Interviewer: An arginine on a helix, beside an exposed stretch of backbone, marks this site on the target, the 16S rRNA (guanine(966)-N(2))-methyltransferase RsmD from Candidatus Schekmanbacteria.

The target sequence is: MRIIGGIKGSQRIKSSKSRSLRPTMDRVRETVFNILGNRVSNASFLDLFAGTGSVGIEALSRGAREVVFVEKEFRTAKILRENLERLGLEKEGIILKMDFSKAIEAINRDGKQFDIIYIDPPYASGLCGESLKLLADFDIINQDGLILAEHFFKDKLHEMFGGLKLARIKKIGDTSISIFKKEMN

The starting minibinder, 90 residues long, is: MKKLKMKSSDGDDVEIYLEKDEDGENEVVIELNGYKAGKISAKKKKPAAIIPPEFLPNTVSKLSKKKFSSLEEVLEFLKEEGIDLTLEED

Structure prediction before any mutation:
Amino acid sequence: MRIIGGIKGSQRIKSSKSRSLRPTMDRVRETVFNILGNRVSNASFLDLFAGTGSVGIEALSRGAREVVFVEKEFRTAKILRENLERLGLEKEGIILKMDFSKAIEAINRDGKQFDIIYIDPPYASGLCGESLKLLADFDIINQDGLILAEHFFKDKLHEMFGGLKLARIKKIGDTSISIFKKEMN
Amino acid sequence: MKKLKMKSSDGDDVEIYLEKDEDGENEVVIELNGYKAGKISAKKKKPAAIIPPEFLPNTVSKLSKKKFSSLEEVLEFLKEEGIDLTLEED
């Protein structure tokens, strides 16, 4: 898998051997970061289902101030750490070895907020909806922040989760990116 | 060598101890299941660290900024943060 843009563009990262990598996945990441644009620069970024770090590492390469990577599998977290170290990006990252729901609760107790939150759970898991429900219940997204949920295009998400409203959907092949914003009270 | 020890809520072995860096300053080291998760230094940007469930991002940040002269000071700080560890000797 390759980093697409930023100061580490074209460099490789390790990924899980059992996962097939395709040009469609690179296209999804390219589209995500084109949508985000300059919002990534100096942003606080949460990669809620980090895996080996493809999305959060791309954010760091494009100038994010910090990335928190949530990954519950220790072996996967080790690969993520190795990727960060090899790329010289390790200084601005923290890897939370937690389940996503515990991480949201812990981050909230900690009083930390993010400019961008990315949600890409295992395929057909239902965890996009669960993550959005929890994010609506906790205060970890900044007022003008964005939550991006990556999901299969046929698995429609609700348009509202508490104070979070669907602002945009972008379809890339069979993948949809649903973008949520915090409503003003 | 003294180490602070705990089991994480996921059942992982967590060990915390001090190491001297090249300048003679203490660095807090966290090991997860025998793997050195990272070093926390007051003088340098910390490396990417794999943090157990009980550790919060702000707690890790505070560990990297505070100076500790002993493991007992680390223990006291973590107790104030709600993390209860056992001091064990080999």

How do the two meet?

Designer: That arginine, the target's Arg81, hydrogen bonds to the binder's Tyr35 and backbone. A binder loop pairs with the backbone of target Ile95 and Lys97, while binder Asp10 and Asp12 form salt bridges to that lysine. Every structure and binding effect here is computed, with none measured in a laboratory.

Interviewer: Take L32E with Y35F. Binder Leu32 rests on target Phe74, and Tyr35 lies against the target's Phe74, Lys78 and Arg81. In the model, do these edits tighten or loosen the complex?

Designer: They loosen it greatly, leaving no reliable binding pose. A charge beside an aromatic ring may be costly, as may losing the tyrosine hydroxyl, but the effects can't be separated.

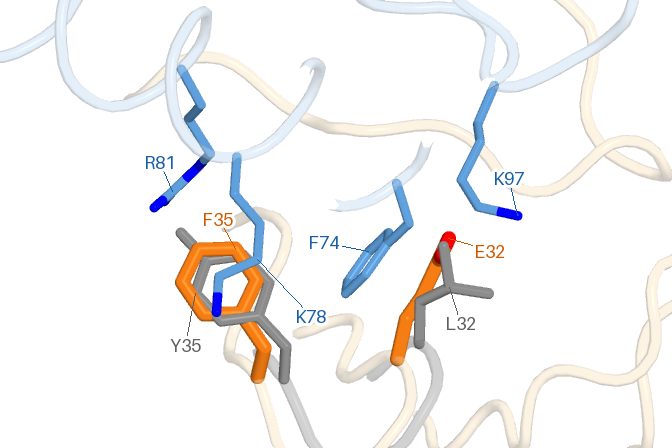
Binder edits Y35F and L32E, with old side chains gray, new ones orange, and target Phe74, Lys78, Arg81 and Lys97 blue. Throughout, dashed lines are the polar contacts of just the one model drawn; the text counts only contacts that most of the models share.

Interviewer: L32N changes the same leucine, and L56V shortens one that touches target Ala106 and Asp110. Is predicted binding enhanced?

Designer: No, it is greatly diminished, and the binder can't be placed with confidence. Either leucine may supply nonpolar contact that a polar or shorter replacement lacks.

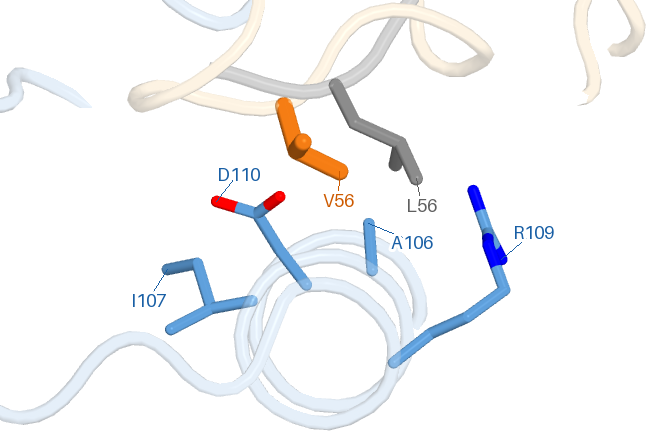
Binder edit L56V near target Ala106, Ile107, Arg109 and Asp110.

Interviewer: Binder Ala37 hydrogen bonds through its backbone to target Arg81, and Pro47 grazes target Glu90 and Gly93. Might A37L with P47R be expected to bind more poorly?

Designer: Yes, much poorer binding is expected. There is no dependable pose, so contacts can't tell us which edit is responsible.

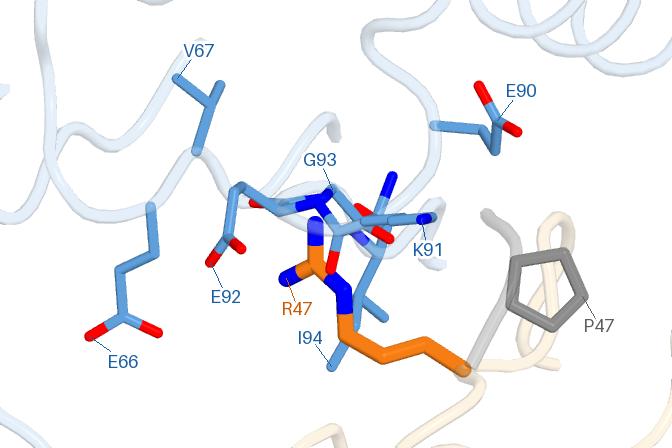
Binder edit P47R, laid onto the earlier design's pose, near target Glu66, Val67 and Glu90 through Ile94.

Interviewer: Say whether A37F alone, at that same backbone contact with Arg81, raises predicted binding.

Designer: It doesn't; it lowers it. The phenylalanine keeps the hydrogen bond and adds packing against target Arg81, so the contacts don't explain the loss. Extra contact need not make a better design.

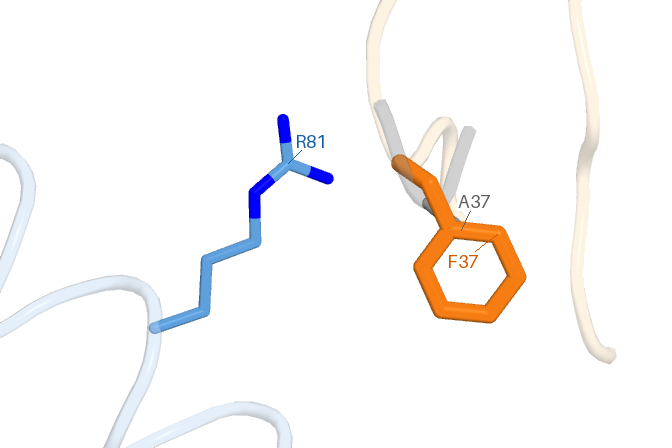
Binder edit A37F beside target Arg81.

Interviewer: Y35H replaces the tyrosine on the target helix. A48F replaces an alanine that touches target Leu84 and Glu90 and bonds to Arg81 through its backbone. Does the modelled complex tighten or loosen?

Designer: It loosens. His35 keeps target Phe74 and Lys78 but loses Arg81, and Phe48 only brushes target Gly93. Binder Ser9 gains a hydrogen bond to target Lys102, but packing thins elsewhere. Weaker engagement of Arg81, through either edit, is a plausible cause.

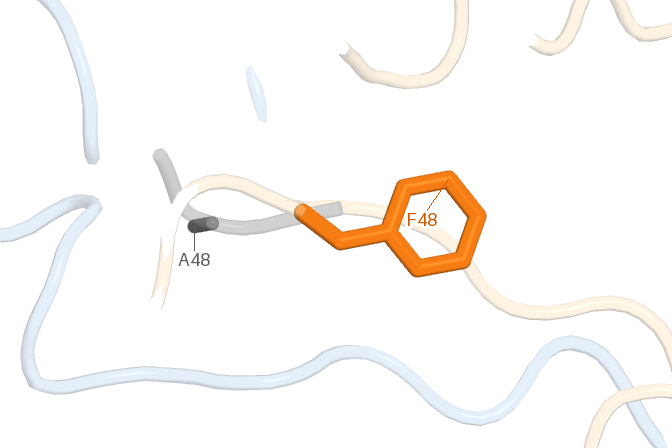
Binder edit A48F, with the old binder laid onto the new pose and no target residue close enough to draw.

Interviewer: Binder Ile50 sits against target Ala77, Lys78, Arg81 and Ile95, and Ile51 against target Ile94 and Leu96. Do I50L and I51S together enhance computed binding?

Designer: No, they diminish it. Leu50 trades the target's Lys78 and Arg81 for Lys97, while Ser51 keeps the backbone pairing without the packing. Binder Ala48 also loses target Arg81 and Leu84. The pairing seems to need well-fitted side chains around it.

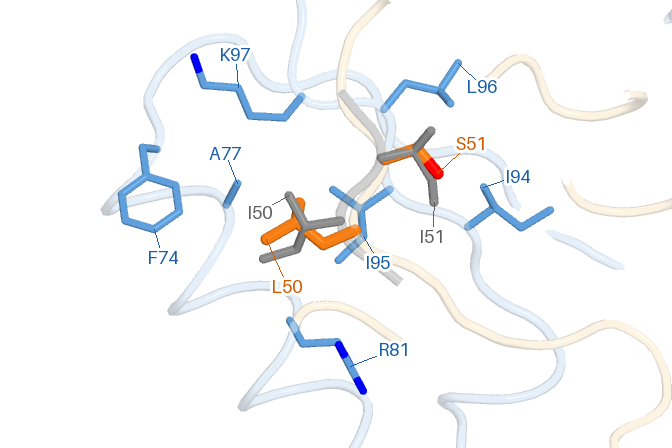
Binder edits I50L and I51S among target Phe74, Ala77, Arg81 and Ile94 through Lys97.

Interviewer: Y35Q alone removes the ring lying on target Phe74, Lys78 and Arg81. Should we expect poorer binding?

Designer: Yes, far poorer binding is predicted, with no trustworthy pose. Glutamine can still form hydrogen bonds, which suggests that the tyrosine's broad ring and reach matter here.

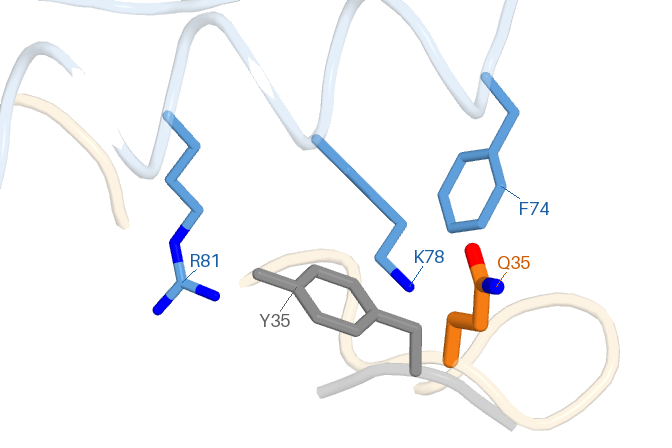
Binder edit Y35Q, laid onto the earlier design's pose, with target Phe74, Lys78 and Arg81.

Interviewer: L32K and L56M revisit the leucines on target Phe74 and on target Ala106 and Asp110. Say whether they raise modelled binding.

Designer: They don't; they lower it sharply, and no convincing complex emerges. Lysine may suit the phenylalanine poorly and be repelled by nearby target Lys97, though the methionine could also contribute.

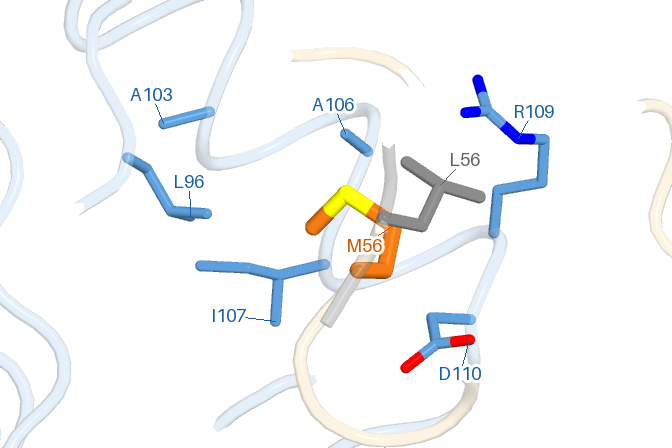
Binder edit L56M near target Leu96, Ala103, Ala106 and Asp110.

Interviewer: Binder Asp12 both presses against target Lys97 and pairs with its charge. Does D12E tighten or loosen the predicted complex?

Designer: It loosens it. Glu12 retains the salt bridge but loses the packing. With the charge unchanged, the shorter acid probably fits the spacing better.

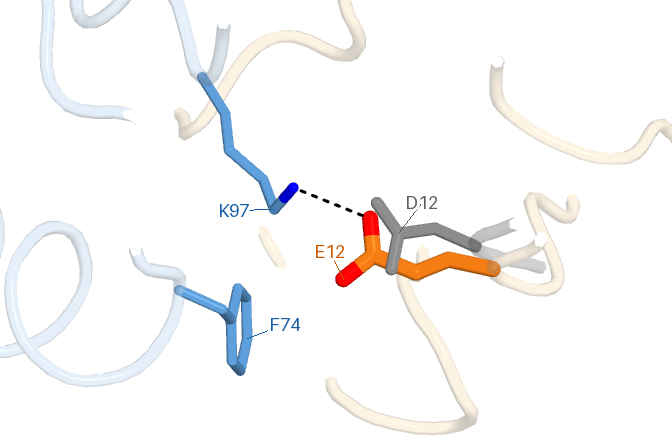
Binder edit D12E with target Phe74 and Lys97.

Interviewer: L32W enlarges the residue on target Phe74, and F55V shrinks one that skims target Leu96. Is binding enhanced in the prediction?

Designer: No, diminished, so the start remains the best design so far. Trp32 reaches target Phe74 and Lys97, and Val55 stays peripheral. However, binder Tyr35 loses its packing on target Arg81, and binder Asn58 loses a hydrogen bond to target Asp110. The larger ring may shift how the binder sits.

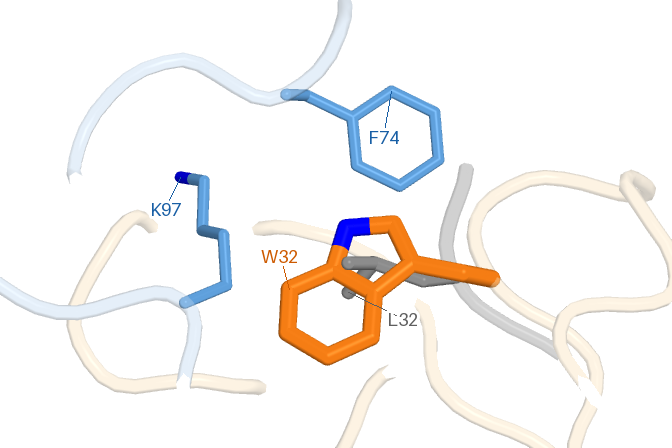
Binder edit L32W with target Phe74 and Lys97.

Interviewer: Binder Lys46 hardly meets target Glu90 and Lys91, while Ala48 contacts target Arg81, Leu84 and Glu90. Might K46S with A48G be expected to bind more poorly?

Designer: No; it is predicted to bind better, and both edits carry forward. Ser46 makes only faint contact, but Gly48 exchanges alanine's contacts for a backbone hydrogen bond with target Gly93. Glycine's flexibility may let the loop extend its pairing, though neither edit is tested alone.

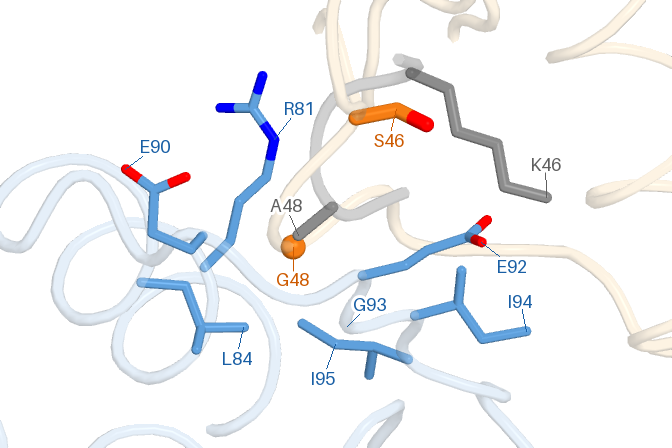
Binder edits A48G and K46S near target Arg81, Leu84, Glu92 and Gly93.

Interviewer: On that design, I51V trims the side chain touching target Ile94 and Leu96. Say whether it raises predicted binding.

Designer: It does, and it joins the best design so far. Val51 keeps its backbone bonds and its contact with target Leu96. Binder Pro47 now reaches target Leu84, binder Ile50 reaches target Phe74, and binder Pro57 moves from target Leu96 to Val68. A smaller, still nonpolar side chain may let its neighbours settle closer.

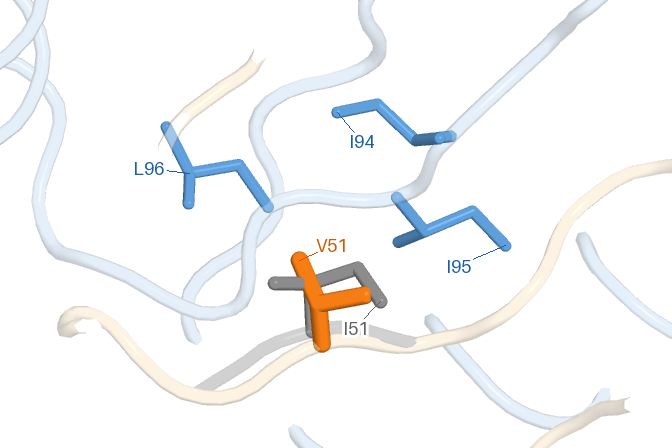
Binder edit I51V with target Ile94, Ile95 and Leu96.

Interviewer: L32F and V51Y put rings where leucine meets target Phe74 and valine meets target Leu96. Is the modelled complex tighter or looser?

Designer: Much looser, so neither stays. Phe32 adds target Lys97 and Tyr51 adds target Ile94, but binder Gly48 loses its bond to target Gly93, and the prolines lose their recently gained contacts. The bulk may push the loop out of position.

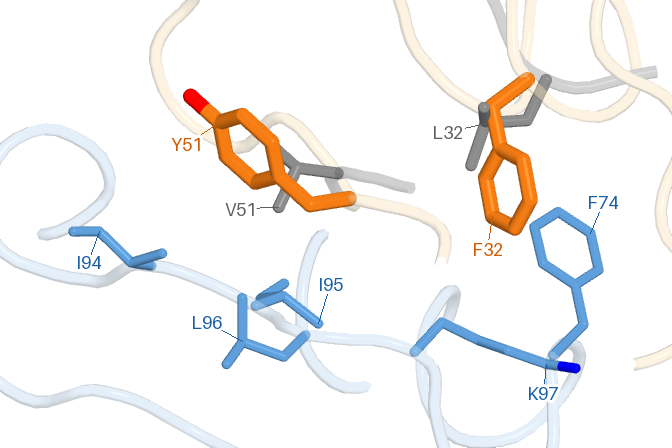
Binder edits V51Y and L32F with target Phe74 and Ile94 through Lys97.

Interviewer: Binder Asp12 has its salt bridge to target Lys97, and Ile50 now nestles among target Phe74, Ala77, Lys78, Arg81, Ile95 and Lys97. Does D12P with I50T enhance computed binding?

Designer: No, it falls steeply, with no credible pose, and both edits are dropped. Proline removes a charge and can disrupt a strand, while threonine puts a hydroxyl into a closely packed spot. Either could account for it.

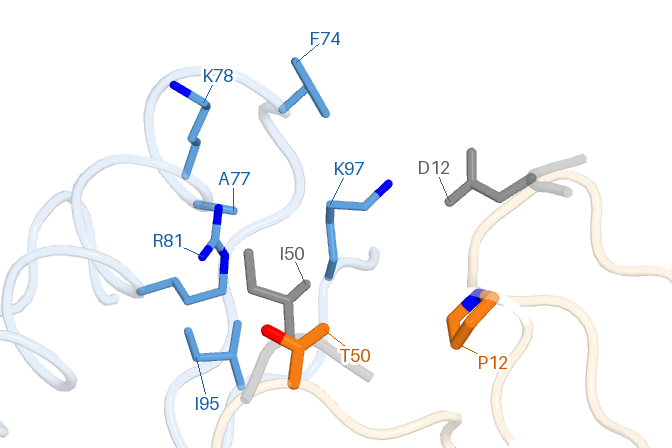
Binder edits I50T and D12P with target Phe74, Ala77, Lys78, Arg81, Ile95 and Lys97.

Interviewer: In the best design so far, binder Lys36 only grazes target Arg81, and Pro47 leans on target Leu84. Might K36E with P47L be expected to bind more poorly?

Designer: No; much better binding is predicted, and both edits are kept. Glu36 forms a salt bridge and a backbone hydrogen bond with target Arg81. Leu47 fits against target Leu84 and Leu89 and pairs with the backbone of Lys91, although binder Val51 loses target Leu96 and Lys97. Both edits plausibly help: one turns like charges into opposite ones, and the other supplies nonpolar reach and the amide hydrogen that proline lacks.

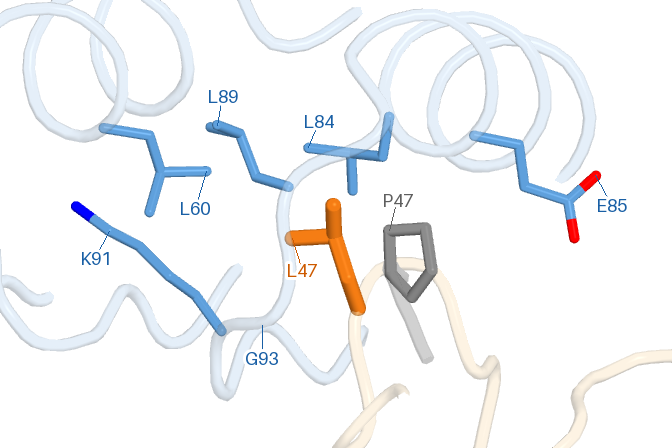
Binder edit P47L among target Leu60, Leu84, Leu89 and Lys91.

Interviewer: Binder Lys45 now lies along target Glu90, Lys91 and Glu92, and Ser46 hydrogen bonds to target Glu92 and Gly93. Say whether K45Y with S46R raises predicted binding.

Designer: It doesn't; it lowers it greatly, and the pair is discarded. Arg46 gains a salt bridge to target Glu92, but serine's hydrogen bonds vanish, Tyr45 finds no lasting contact, and binder Glu36 loses its bonds to target Arg81. The new charge pair apparently can't replace that network.

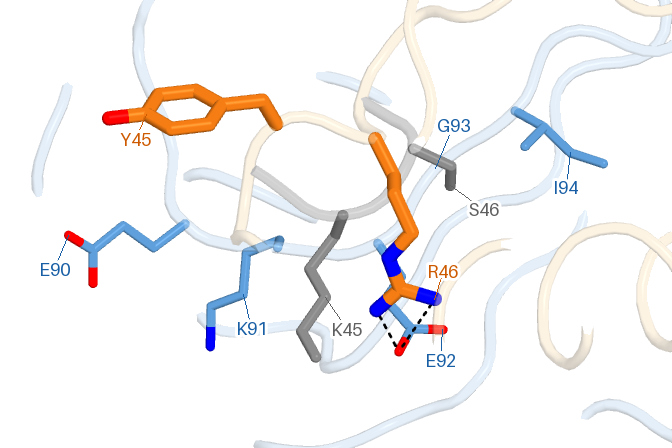
Binder edits S46R and K45Y beside target Glu90 through Ile94.

Interviewer: Binder Lys43 and Ser61 scarcely reach target Glu90 and Glu92, respectively. In the model, do K43A and S61A tighten or loosen the complex?

Designer: They loosen it greatly and aren't kept. Neither alanine holds a steady contact. Binder Leu47, Gly48 and Val51 gain contacts, but target Arg81 loses the Tyr35 packing and Glu36 salt bridge, and binder Lys45 loses target Glu90. The effect may be indirect, since contacts at the edited positions don't explain its size.

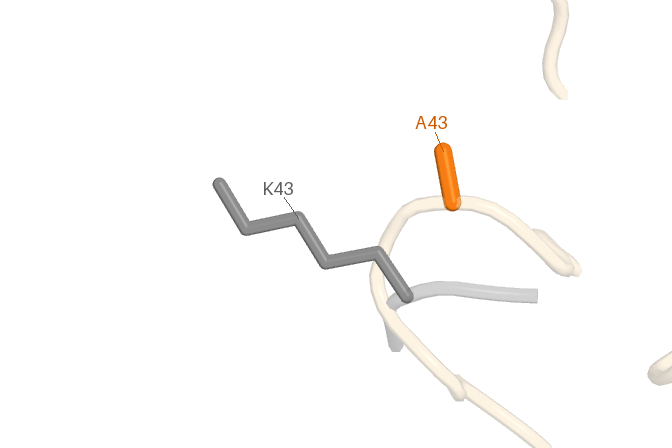
Binder edit K43A, with the old binder laid onto the new pose and no target residue close enough to draw.

Interviewer: Which design is best overall?

Designer: The one carrying K36E, K46S, P47L, A48G and I51V. It is predicted to bind far better than the start, with a confidently modelled interface.

Its sequence is: MKKLKMKSSDGDDVEIYLEKDEDGENEVVIELNGYEAGKISAKKKSLGAIVPPEFLPNTVSKLSKKKFSSLEEVLEFLKEEGIDLTLEED

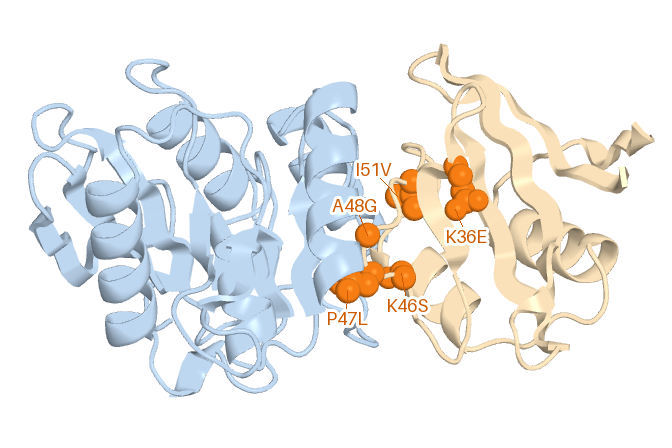
The whole final complex, with the target pale blue, the binder pale orange, and side chains that differ from the start as orange spheres.

Interviewer: What does this target want from a binder?

Designer: The predictions favor a binder loop that pairs with the backbone of target Lys91, Gly93 and Ile95. In the best design it has a small hydrogen-bonding serine at 46, a leucine at 47 against target Leu84 and Leu89, glycine at 48, a closely packed isoleucine at 50 and a compact valine at 51.

Around target Arg81, they favor tyrosine at binder position 35 and an acid at 36. Binder Leu32 covers target Phe74, the aspartates at 10 and 12 meet target Lys97, and binder Leu56 and Asn58 hold the region around target Asp110. Among the retained edits, only I51V shows its benefit alone.

The predictions disfavor removing the ring at binder position 35, lengthening the acid at 12 and adding bulk at 37. Paired edits also caution against polar or aromatic residues at 32, large rings at 45, 48 or 51, and treating lightly touching residues such as binder Lys43 and Ser61 as dispensable.